Student: The target is an amidase from Bacillales, with this sequence: MSLNSTTIKADSITEDERSTWIWNPWILVDNEIDTLQFLENKQINKVYLQIDYEISRSVYQNFIEKATAKNILIYALAGETYWITENGMEYQNQLMDWLELYQREATEAQRFLGIHLDIEPYDTNIWSTKQTIAIQTYQQLVIHAKKKARPLKLTLELDIPFWYDEISYETKYGKGILSEWLINYSDGVTIMAYRDNSQDIIQIVKNEIEYAKRMDKKVVVGVETLKSAEGDLVSFSEEGEAYMDRQLKKVQKHFLKKQSFKGIAIHHLESWMEMRP

The starting minibinder is: EILVIRRRKGNKELQVVLKDPEKLPPELREQVYEVLREHLGDFESNEIIKRFDDPKEANAKYKEVQRALRQAFAQFPGVSIYNYVRFYRRHRYR

Predicted complex (target, then binder):
């Protein structure tokens, strides 16, 4: 009976998603070997890797092939707050056109497996003054991204803040709670659960985990290592890596039997590399 | 202990933190300072913050600085930009 073997494994953390963001893809040119070593040493199995159109596709092909050989999945990271404009669809189409060409020329071992979008519409004037329009524009971008990703065999993931469960929407795409719409429409979300202890992290993602469970969807819990001007409570930078690891083990144990909990994402590679022990 | 350059808060700010710039070869250090002054203006502290009204402008400036620094470091074989410069991005999560 598989229940008994699951119970026997309850005292160890089985491998979940462990992911991070690479926001400076020039590190692939400047420090590829150490980057791959760090990823392997930290048991990272997924990377959100920013697309920079000035970097040749062969640099991405070479890195992804090496990452794939180490069982590290690579997702294309993109999105900007200024996509929440009339021109946002054009910016997104530029990304999708780049990905289409890239995937066509890449071998299976060199391919991206998904798209990870970090748009953050709340950091725009239109969110503050015409929130319904900002949300509708964001929904339109997500719908379009999913449509464009499907023929490329790319899944679509989103970064979202933990407080979207308090944001109601009523747009041409329906009426409801923003976090729920995004969890349903995407293939997965990473919650920016930026708190510095396991109890607070668990509490602020609770609604999303339970909703995703009911809808058979997946949630990744993201944490911050970069020092924050928003206060000491939002990042592990002040406490250090050993403390962060202990807190994240508590989070993982808490959600061990929740099928909607997919794993942990640690923001981000370069701040994590510089983190105090 | 390294020169740190961050793209911050919805991509409306470019932050530069100068850590241990004296560890750079003197000729390269002067070029790094020249790049920073040209793109970010004069500075008297170890932290430079340039704010933009338009996040697209902030992103463009970030790329200009990154490109200029890479060009300066390319003239000094054996000196890796990675050992001296970090480029960071920040989520905004109120």
């Amino acid at each position: 009976m598989s229940l008994n073997s699951t119970t026997i494994k309850a005292d160890s953390i089985t491998e979940d998603e462990r992911s991070t963001w690479i926001w400076n893809p020039w590190i692939l040119v400047d420090n590829e070997i150490d980057t791959l070593q760090f990823l392997e040493n930290k048991q990272i199995n997924k990377v959100y890797l920013q697309i920079d159109y000035e970097i040749s596709r062969s640099v991405y092909q070479n890195f992804i092939e090496k990452a794939t050989a180490k069982n590290i999945l690579i997702y294309a990271l993109a999105g900007e707050t200024y996509w929440i404009t009339e021109n946002g669809m054009e910016y997104q189409n530029q990304l999708m056109d780049w990905l289409e060409l890239y995937q066509r020329e890449a071998t299976e071992a060199q391919r991206f497996l998904g798209i990870h979008l970090d748009i953050e519409p709340y950091d725009t004037n239109i969110w503050s003054t015409k929130q319904t329009i900002a949300i509708q524009t964001y929904q339109q971008l997500v719908i379009h991204a999913k449509k464009k990703a499907r023929p490329l065999k790319l899944t679509l993931e989103l970064d979202i803040p933990f407080w979207y469960d308090e944001i109601s929407y009523e747009t041409k795409y329906g009426k409801g709670i923003l976090s729920e719409w995004l969890i349903n429409y995407s293939d997965g979300v990473t919650i920016m659960a930026y708190r510095d202890n396991s109890q607070d992290i668990i509490q602020i993602v609770k609604n999303e985990i339970e909703y995703a469970k009911r809808m058979d969807k997946k949630v990744v819990v993201g944490v911050e290592t970069l020092k924050s001007a928003e206060g000491d409570l939002v990042s592990f930078s002040e406490e250090g890596e050993a403390y962060m690891d202990r807190q994240l083990k508590k989070v993982q144990k808490h959600f061990l039997k929740k099928q909607s909990f997919k794993g942990i994402a640690i923001h981000h590679l370069e701040s994590w590399m510089e983190m105090r022990p | 202990e390294i020169l740190v350059i961050r793209r911050r808060k919805g991509n409306k700010e470019l932050q530069v933190v100068l850590k241990d710039p004296e560890k750079l070869p003197p000729e390269l250090r002067e070029q790094v300072y020249e790049v920073l002054r040209e793109h970010l203006g004069d500075f008297e502290s170890n932290e430079i913050i340039k704010r933009f009204d338009d996040p697209k402008e902030a992103n463009a400036k970030y790329k200009e600085v990154q490109r200029a620094l890479r060009q300066a470091f390319a003239q000094f074989p054996g000196v890796s930009i990675y050992n001296y410069v970090r480029f960071y991005r920040r989520h905004r999560y109120r």

Tutor: All structures and outcomes here come from computational prediction, with nothing measured in a lab.

Student: What does the binder mutation F87→K do in the first round?

Tutor: It is expected to hurt badly. F87, on a binder strand, rests against the target's N24, and with lysine there the binder has no reliable placement. Trading a flat ring for a flexible, charged chain probably spoils that packing. The starting design remains the baseline.

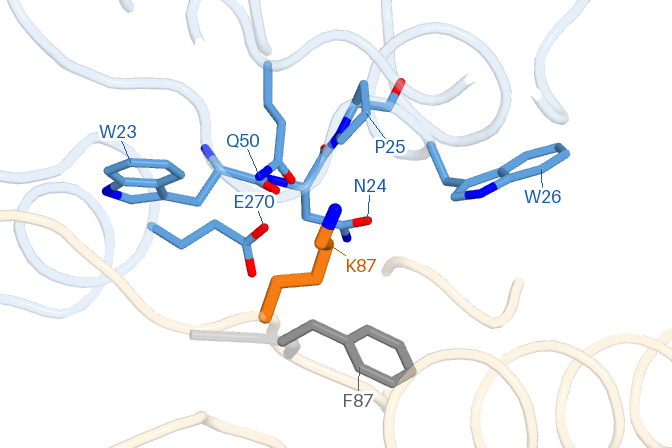
F87→K overlaid on the earlier pose, with the old side chain gray, the new one orange, and target residues including W23, N24 and W26 blue. Throughout, dashed lines are the polar contacts of just the one model drawn; the discussion ignores those that don't recur across predictions.

Student: What about N59→P?

Tutor: The modelled interaction gets stronger, and this becomes the baseline. N59, in the binder's second helix, only grazes target E80 and Y82, whereas proline packs against that tyrosine. Proline often disrupts helices, but near the start of this one its nonpolar ring seems to suit the aromatic surface.

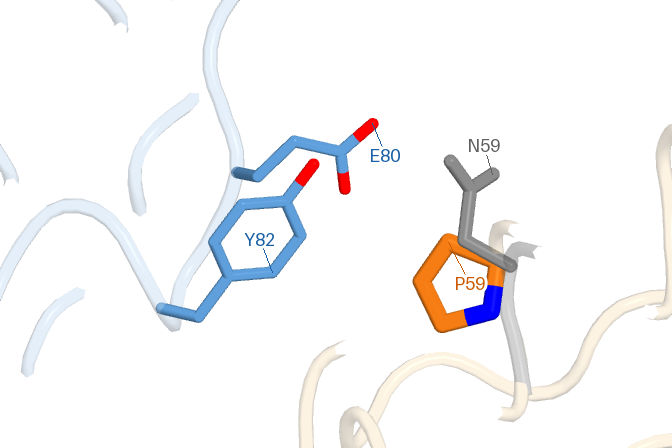
N59→P beside target E80 and Y82.

Student: And K9→Y + R67→P?

Tutor: That pair is predicted to bind far worse and is dropped. Binder loop residue K9 only brushes target E120 and D123, while helical R67 forms a salt bridge with target E54. The variant has no dependable pose. Proline removes that charge and may distort the helix, though the tyrosine could share the blame.

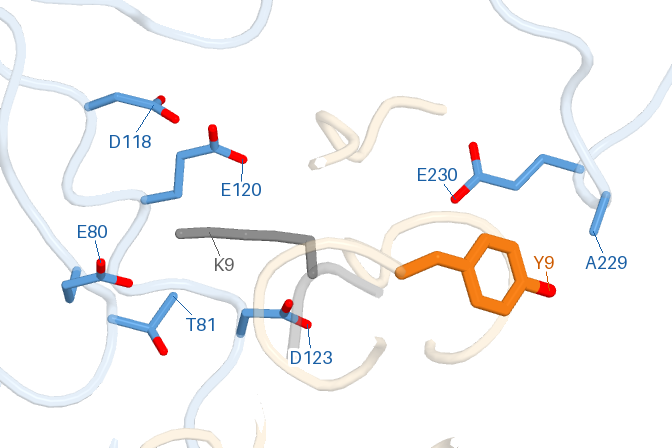
K9→Y with target residues including E120 and D123.

Student: How does R90→S fare?

Tutor: It is computed to be highly favorable and joins the baseline. In this binder loop, arginine skims target L226, S228 and E230, and serine just reaches L226 and H267. Such faint contacts don't explain the gain, although a small residue may let the neighbors settle more easily.

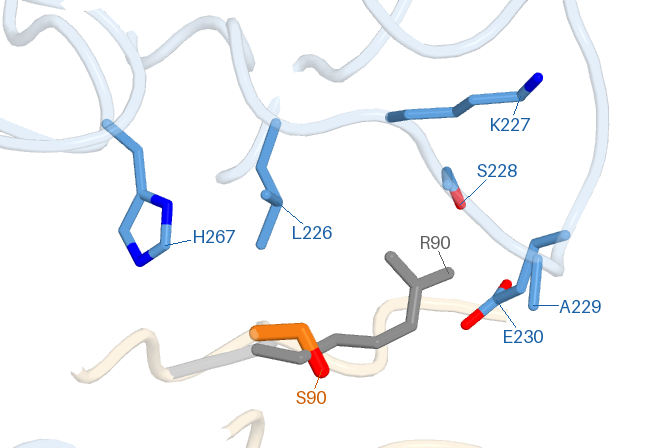
R90→S near target L226, S228, E230 and H267.

Student: What happens with Q15→R?

Tutor: The modelled interaction gets much weaker, so the baseline stands. Neither residue at this strand position touches the target steadily. Binder R86 gains packing against target E274, but the contacts leave the loss unexplained.

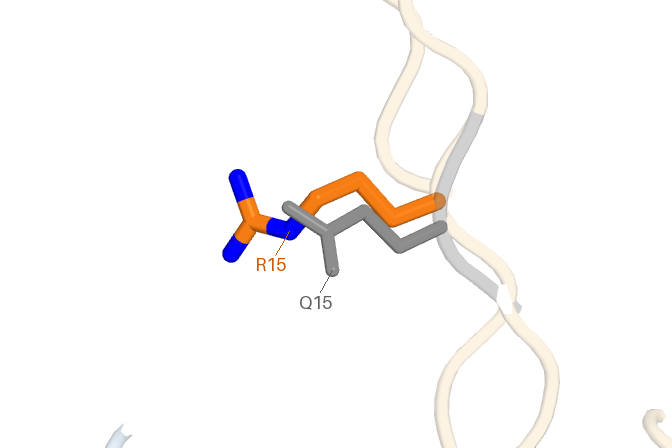
Q15→R, with no target residue near enough to draw.

Student: And R92→M?

Tutor: It is expected to hurt, so arginine stays. Methionine in this loop still lies against target Y122 and D123 and keeps the backbone hydrogen bond to E120. It loses the salt bridge to D123 and the backbone bond to Y122, suggesting that this acidic spot favors charge as well as length.

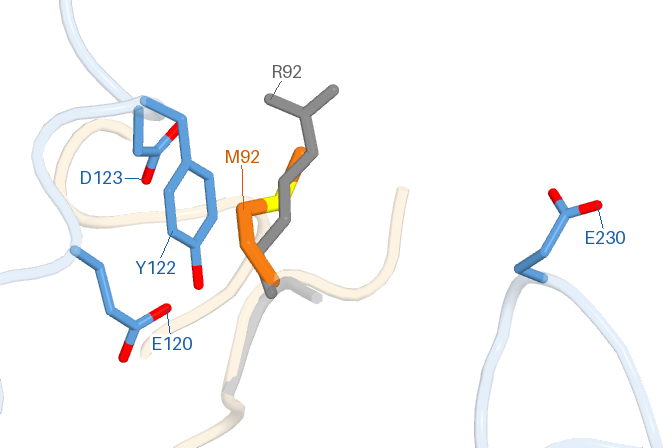
R92→M with target E120, Y122, D123 and E230.

Student: What comes of P59→M + K63→N?

Tutor: Together they are computed to be very unfavorable, and neither is kept. In the baseline helix, P59 sits against target Y82 and K63 pairs with target D52. The variant cannot be placed with confidence. Losing either the compact ring or the positive charge could be responsible.

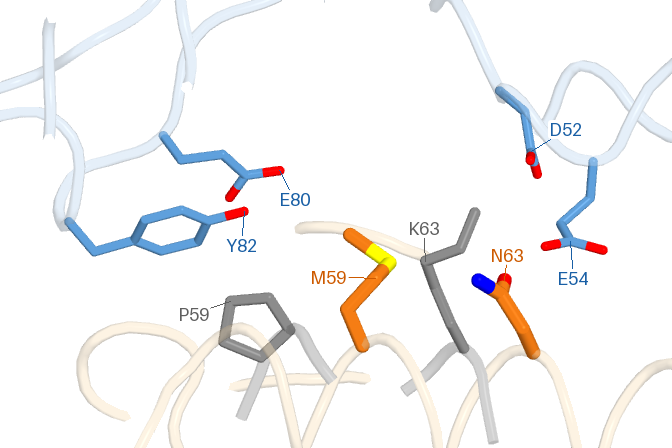
P59→M + K63→N near target D52, E54, E80 and Y82.

Student: How about R7→Q + K56→L?

Tutor: This variant is predicted to bind worse and is set aside. Leucine in the helix packs against target Y82 as lysine does, but glutamine on the first strand gives up arginine's salt bridge to target E80. Binder R89, R92 and Y93 also lose backbone hydrogen bonds. The missing charge pair is a plausible cause, though neither mutation is tested alone.

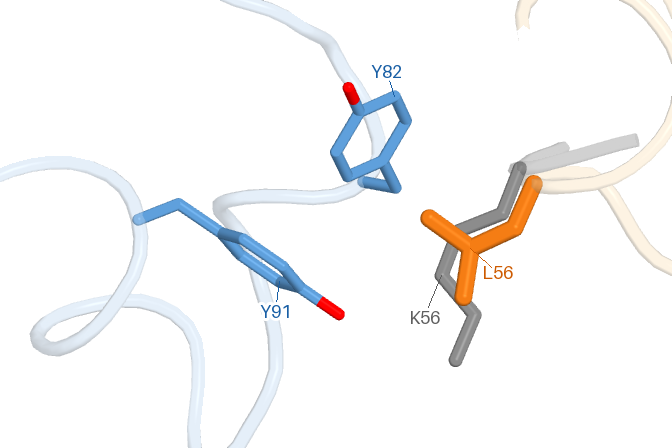
K56→L beside target Y82 and Y91.

Student: What does Q15→R + S80→N do?

Tutor: It is expected to help, and both mutations enter the baseline. R15 still has no steady target partner. In a binder loop, S80 scarcely reaches target D30, while the longer asparagine hydrogen-bonds to its backbone. Since Q15→R alone is very unfavorable on the same baseline, S80→N appears to make the difference, at least alongside R15.

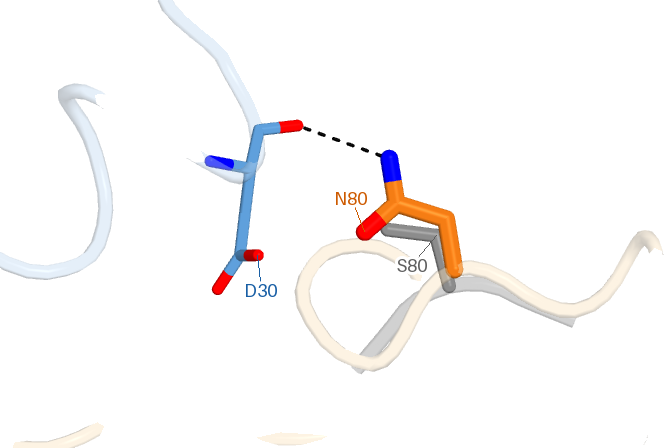
S80→N next to target D30.

Student: And the binder's Y82→K + R94→F?

Tutor: Predicted binding is far worse, so both are discarded. Binder Y82, in a loop, packs against target I27 and N31 and hydrogen-bonds to E270. Lysine trades the I27 and E270 contacts for packing against D30 and a salt bridge to D34. At the binder's tip, phenylalanine removes a like-charge encounter with target R195 and lies against F162 and W163. These gains look attractive, so the lost tyrosine may be the greater cost, but the round cannot separate the two mutations.

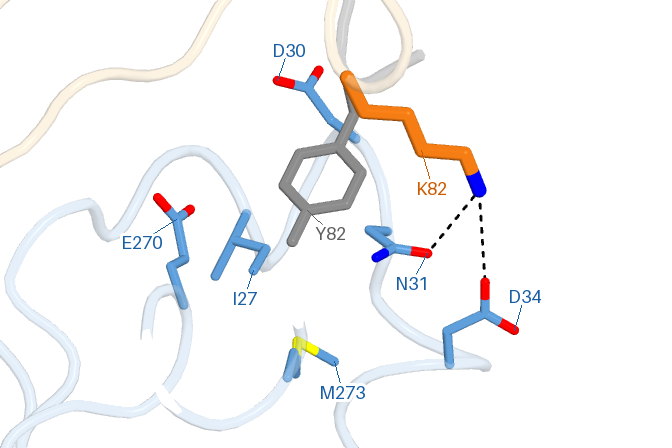
Binder Y82→K among target I27, D30, N31, D34 and E270.

Student: What is the effect of R6→I + N11→G?

Tutor: The modelled interaction strengthens, giving a new baseline. Isoleucine on the first strand loses arginine's contacts with target L226 and K227, while glycine keeps the loop's backbone bond to target D123. Nearby, binder R7 moves onto target L226, and binder R8 takes over its salt bridge to target E80. The benefit may come from this rearrangement, perhaps eased by glycine's flexibility.

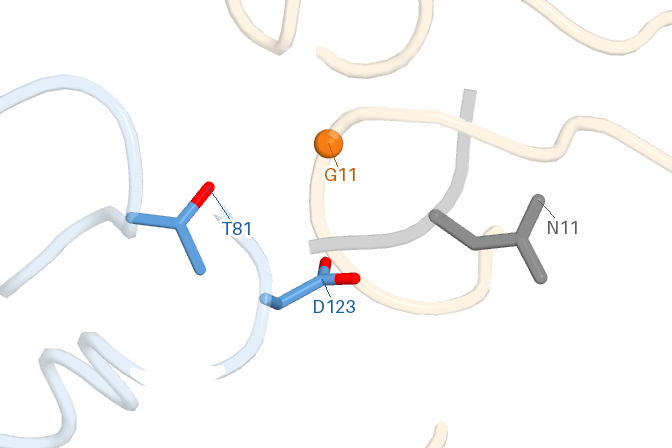
N11→G near target T81 and D123.

Student: What about R89→V?

Tutor: Predicted binding is essentially unchanged, and the baseline keeps arginine. From its strand, R89 packs against target W23, hydrogen-bonds to Q50 and the G79 backbone, and pairs with E80. Valine retains only the W23 contact and adds a backbone bond to target H268. New contacts from binder R8 to target D123 and T124 may offset the losses.

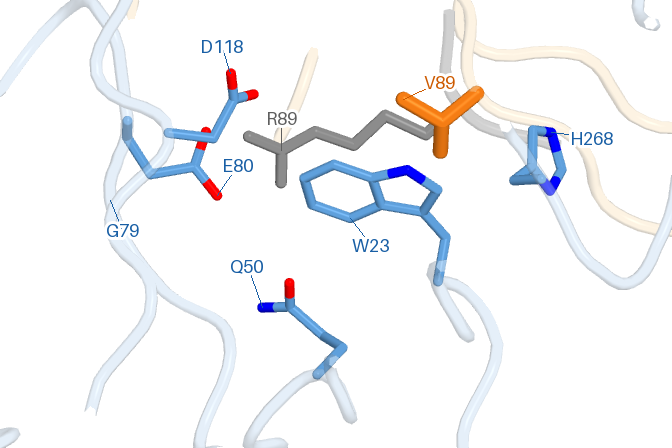
R89→V with target W23, Q50, G79, E80 and H268.

Student: How does R51→E + Y93→N turn out?

Tutor: It is predicted to bind better, and both are carried forward. Strand position 51 has no steady target contact either way. In the binder's tail, asparagine keeps the packing against target Y194 and V234 and the backbone bond to W163. It loses F162 and swaps packing against E230 for a backbone bond. A large ring seems unnecessary here, though neither mutation can take sole credit.

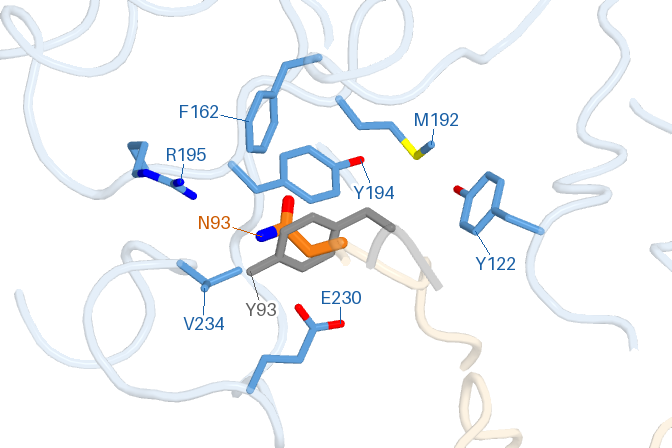
Y93→N near target F162, Y194, E230 and V234.

Student: And R89→Y?

Tutor: The computed effect is about neutral, so R89 stays. Tyrosine still rests on target W23, replaces the E80 salt bridge with a hydrogen bond, and exchanges the G79 bond for a backbone bond to H268. Arginine, valine and tyrosine all reach W23, which suggests that packing matters more here than charge.

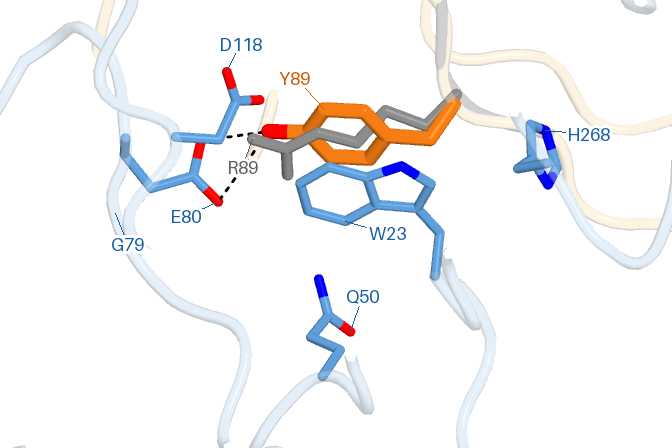
R89→Y with target W23, G79, E80 and H268.

Student: What does R70→F + F87→E do?

Tutor: It is expected to hurt severely and is not adopted. Binder R70 extends from the helix along target W26 to pair with D30, and F87 covers target N24. No trustworthy pose remains after the mutations. Phenylalanine cannot form the salt bridge, and glutamate, like lysine earlier, puts a charge at position 87, so either could contribute.

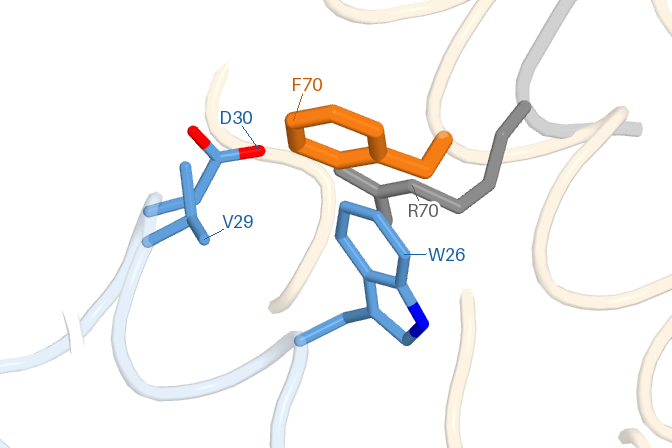
R70→F beside target W26, V29 and D30.

Student: How about F87→H?

Tutor: The modelled interaction holds about level, and the baseline is unchanged. Histidine preserves the packing against target N24 and adds a backbone bond to E270, while binder Y82 and R89 each lose a hydrogen bond. Set beside the lysine and glutamate variants, this points to a preference for a flat, largely uncharged ring.

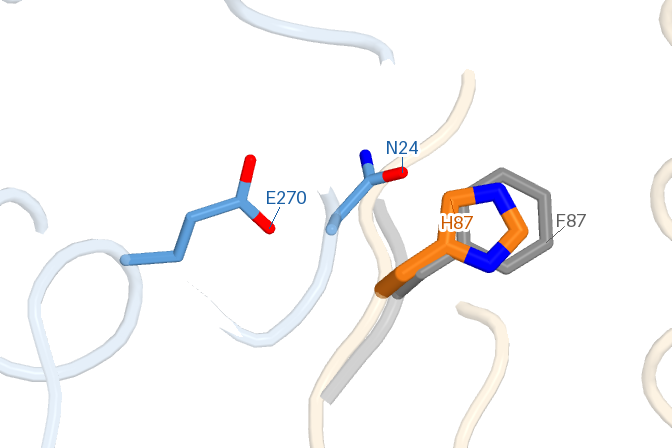
F87→H with target N24 and E270.

Student: And H91→Q + N93→R?

Tutor: They are predicted to make little difference and are not kept. In the binder's tail, glutamine preserves histidine's hydrogen bonds to target D118, D159 and Y194, though it loses the packing against W21. Arginine keeps the backbone bonds to target W163 and E230 and reaches F162, but approaches the positively charged R195. The preserved bonds may explain the tie, or opposing effects may cancel.

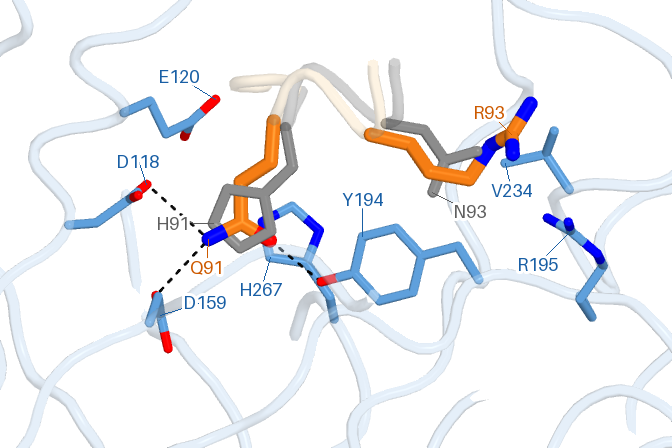
H91→Q + N93→R among target D118, D159, Y194, R195 and H267.

Student: Which design comes out best overall?

Tutor: The baseline from round thirteen, which is predicted to bind far better than the start. It carries R6→I + N11→G + Q15→R + R51→E + N59→P + S80→N + R90→S + Y93→N. In its confidently modelled interface, binder R15 holds the contacts with target L226 and K227 that once belonged to R6.

Its sequence is: EILVIIRRKGGKELRVVLKDPEKLPPELREQVYEVLREHLGDFESNEIIKEFDDPKEAPAKYKEVQRALRQAFAQFPGVNIYNYVRFYRSHRNR

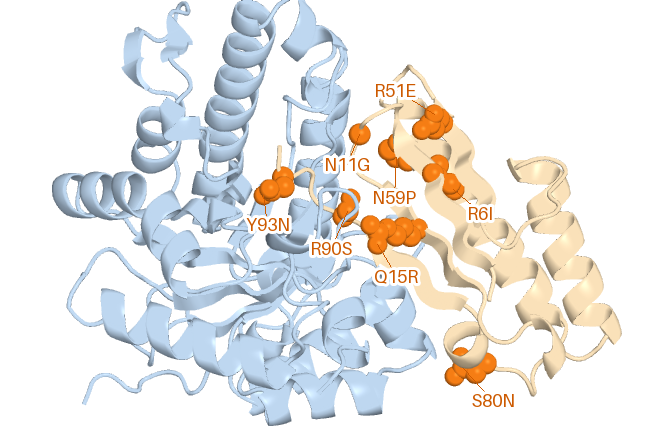
The whole final complex, with the target pale blue, the binder pale orange, and side chains that differ from the start as orange spheres.

Student: So what does this target want from a binder?

Tutor: The predictions favor positive side chains facing its acidic residues: binder K63, R67, R70 and R92 pair with target D52, E54, D30 and D123, respectively. Of these, only R92 is tested alone. They also favor a flat ring at binder position 87 against target N24, proline at 59 against target Y82, and probably tyrosine at 82 against target I27 and N31. Asparagine at 80 suits the backbone of target D30.

Toward the binder's tail, the modelled preference is for a side chain at 89 that packs against target W23, a small residue at 90, and a polar one at 91 that bonds to target D118, D159 and Y194. Position 93 keeps its backbone bond to target W163 with quite different side chains.

The predictions argue against a charge at 87, a bulky arginine at 90 and, less certainly, proline at 67 or removing the helix's salt bridges. Extra contacts alone are a poor guide, and context matters: arginine at 15 is computed to be very unfavorable by itself, yet belongs to the best design alongside N80.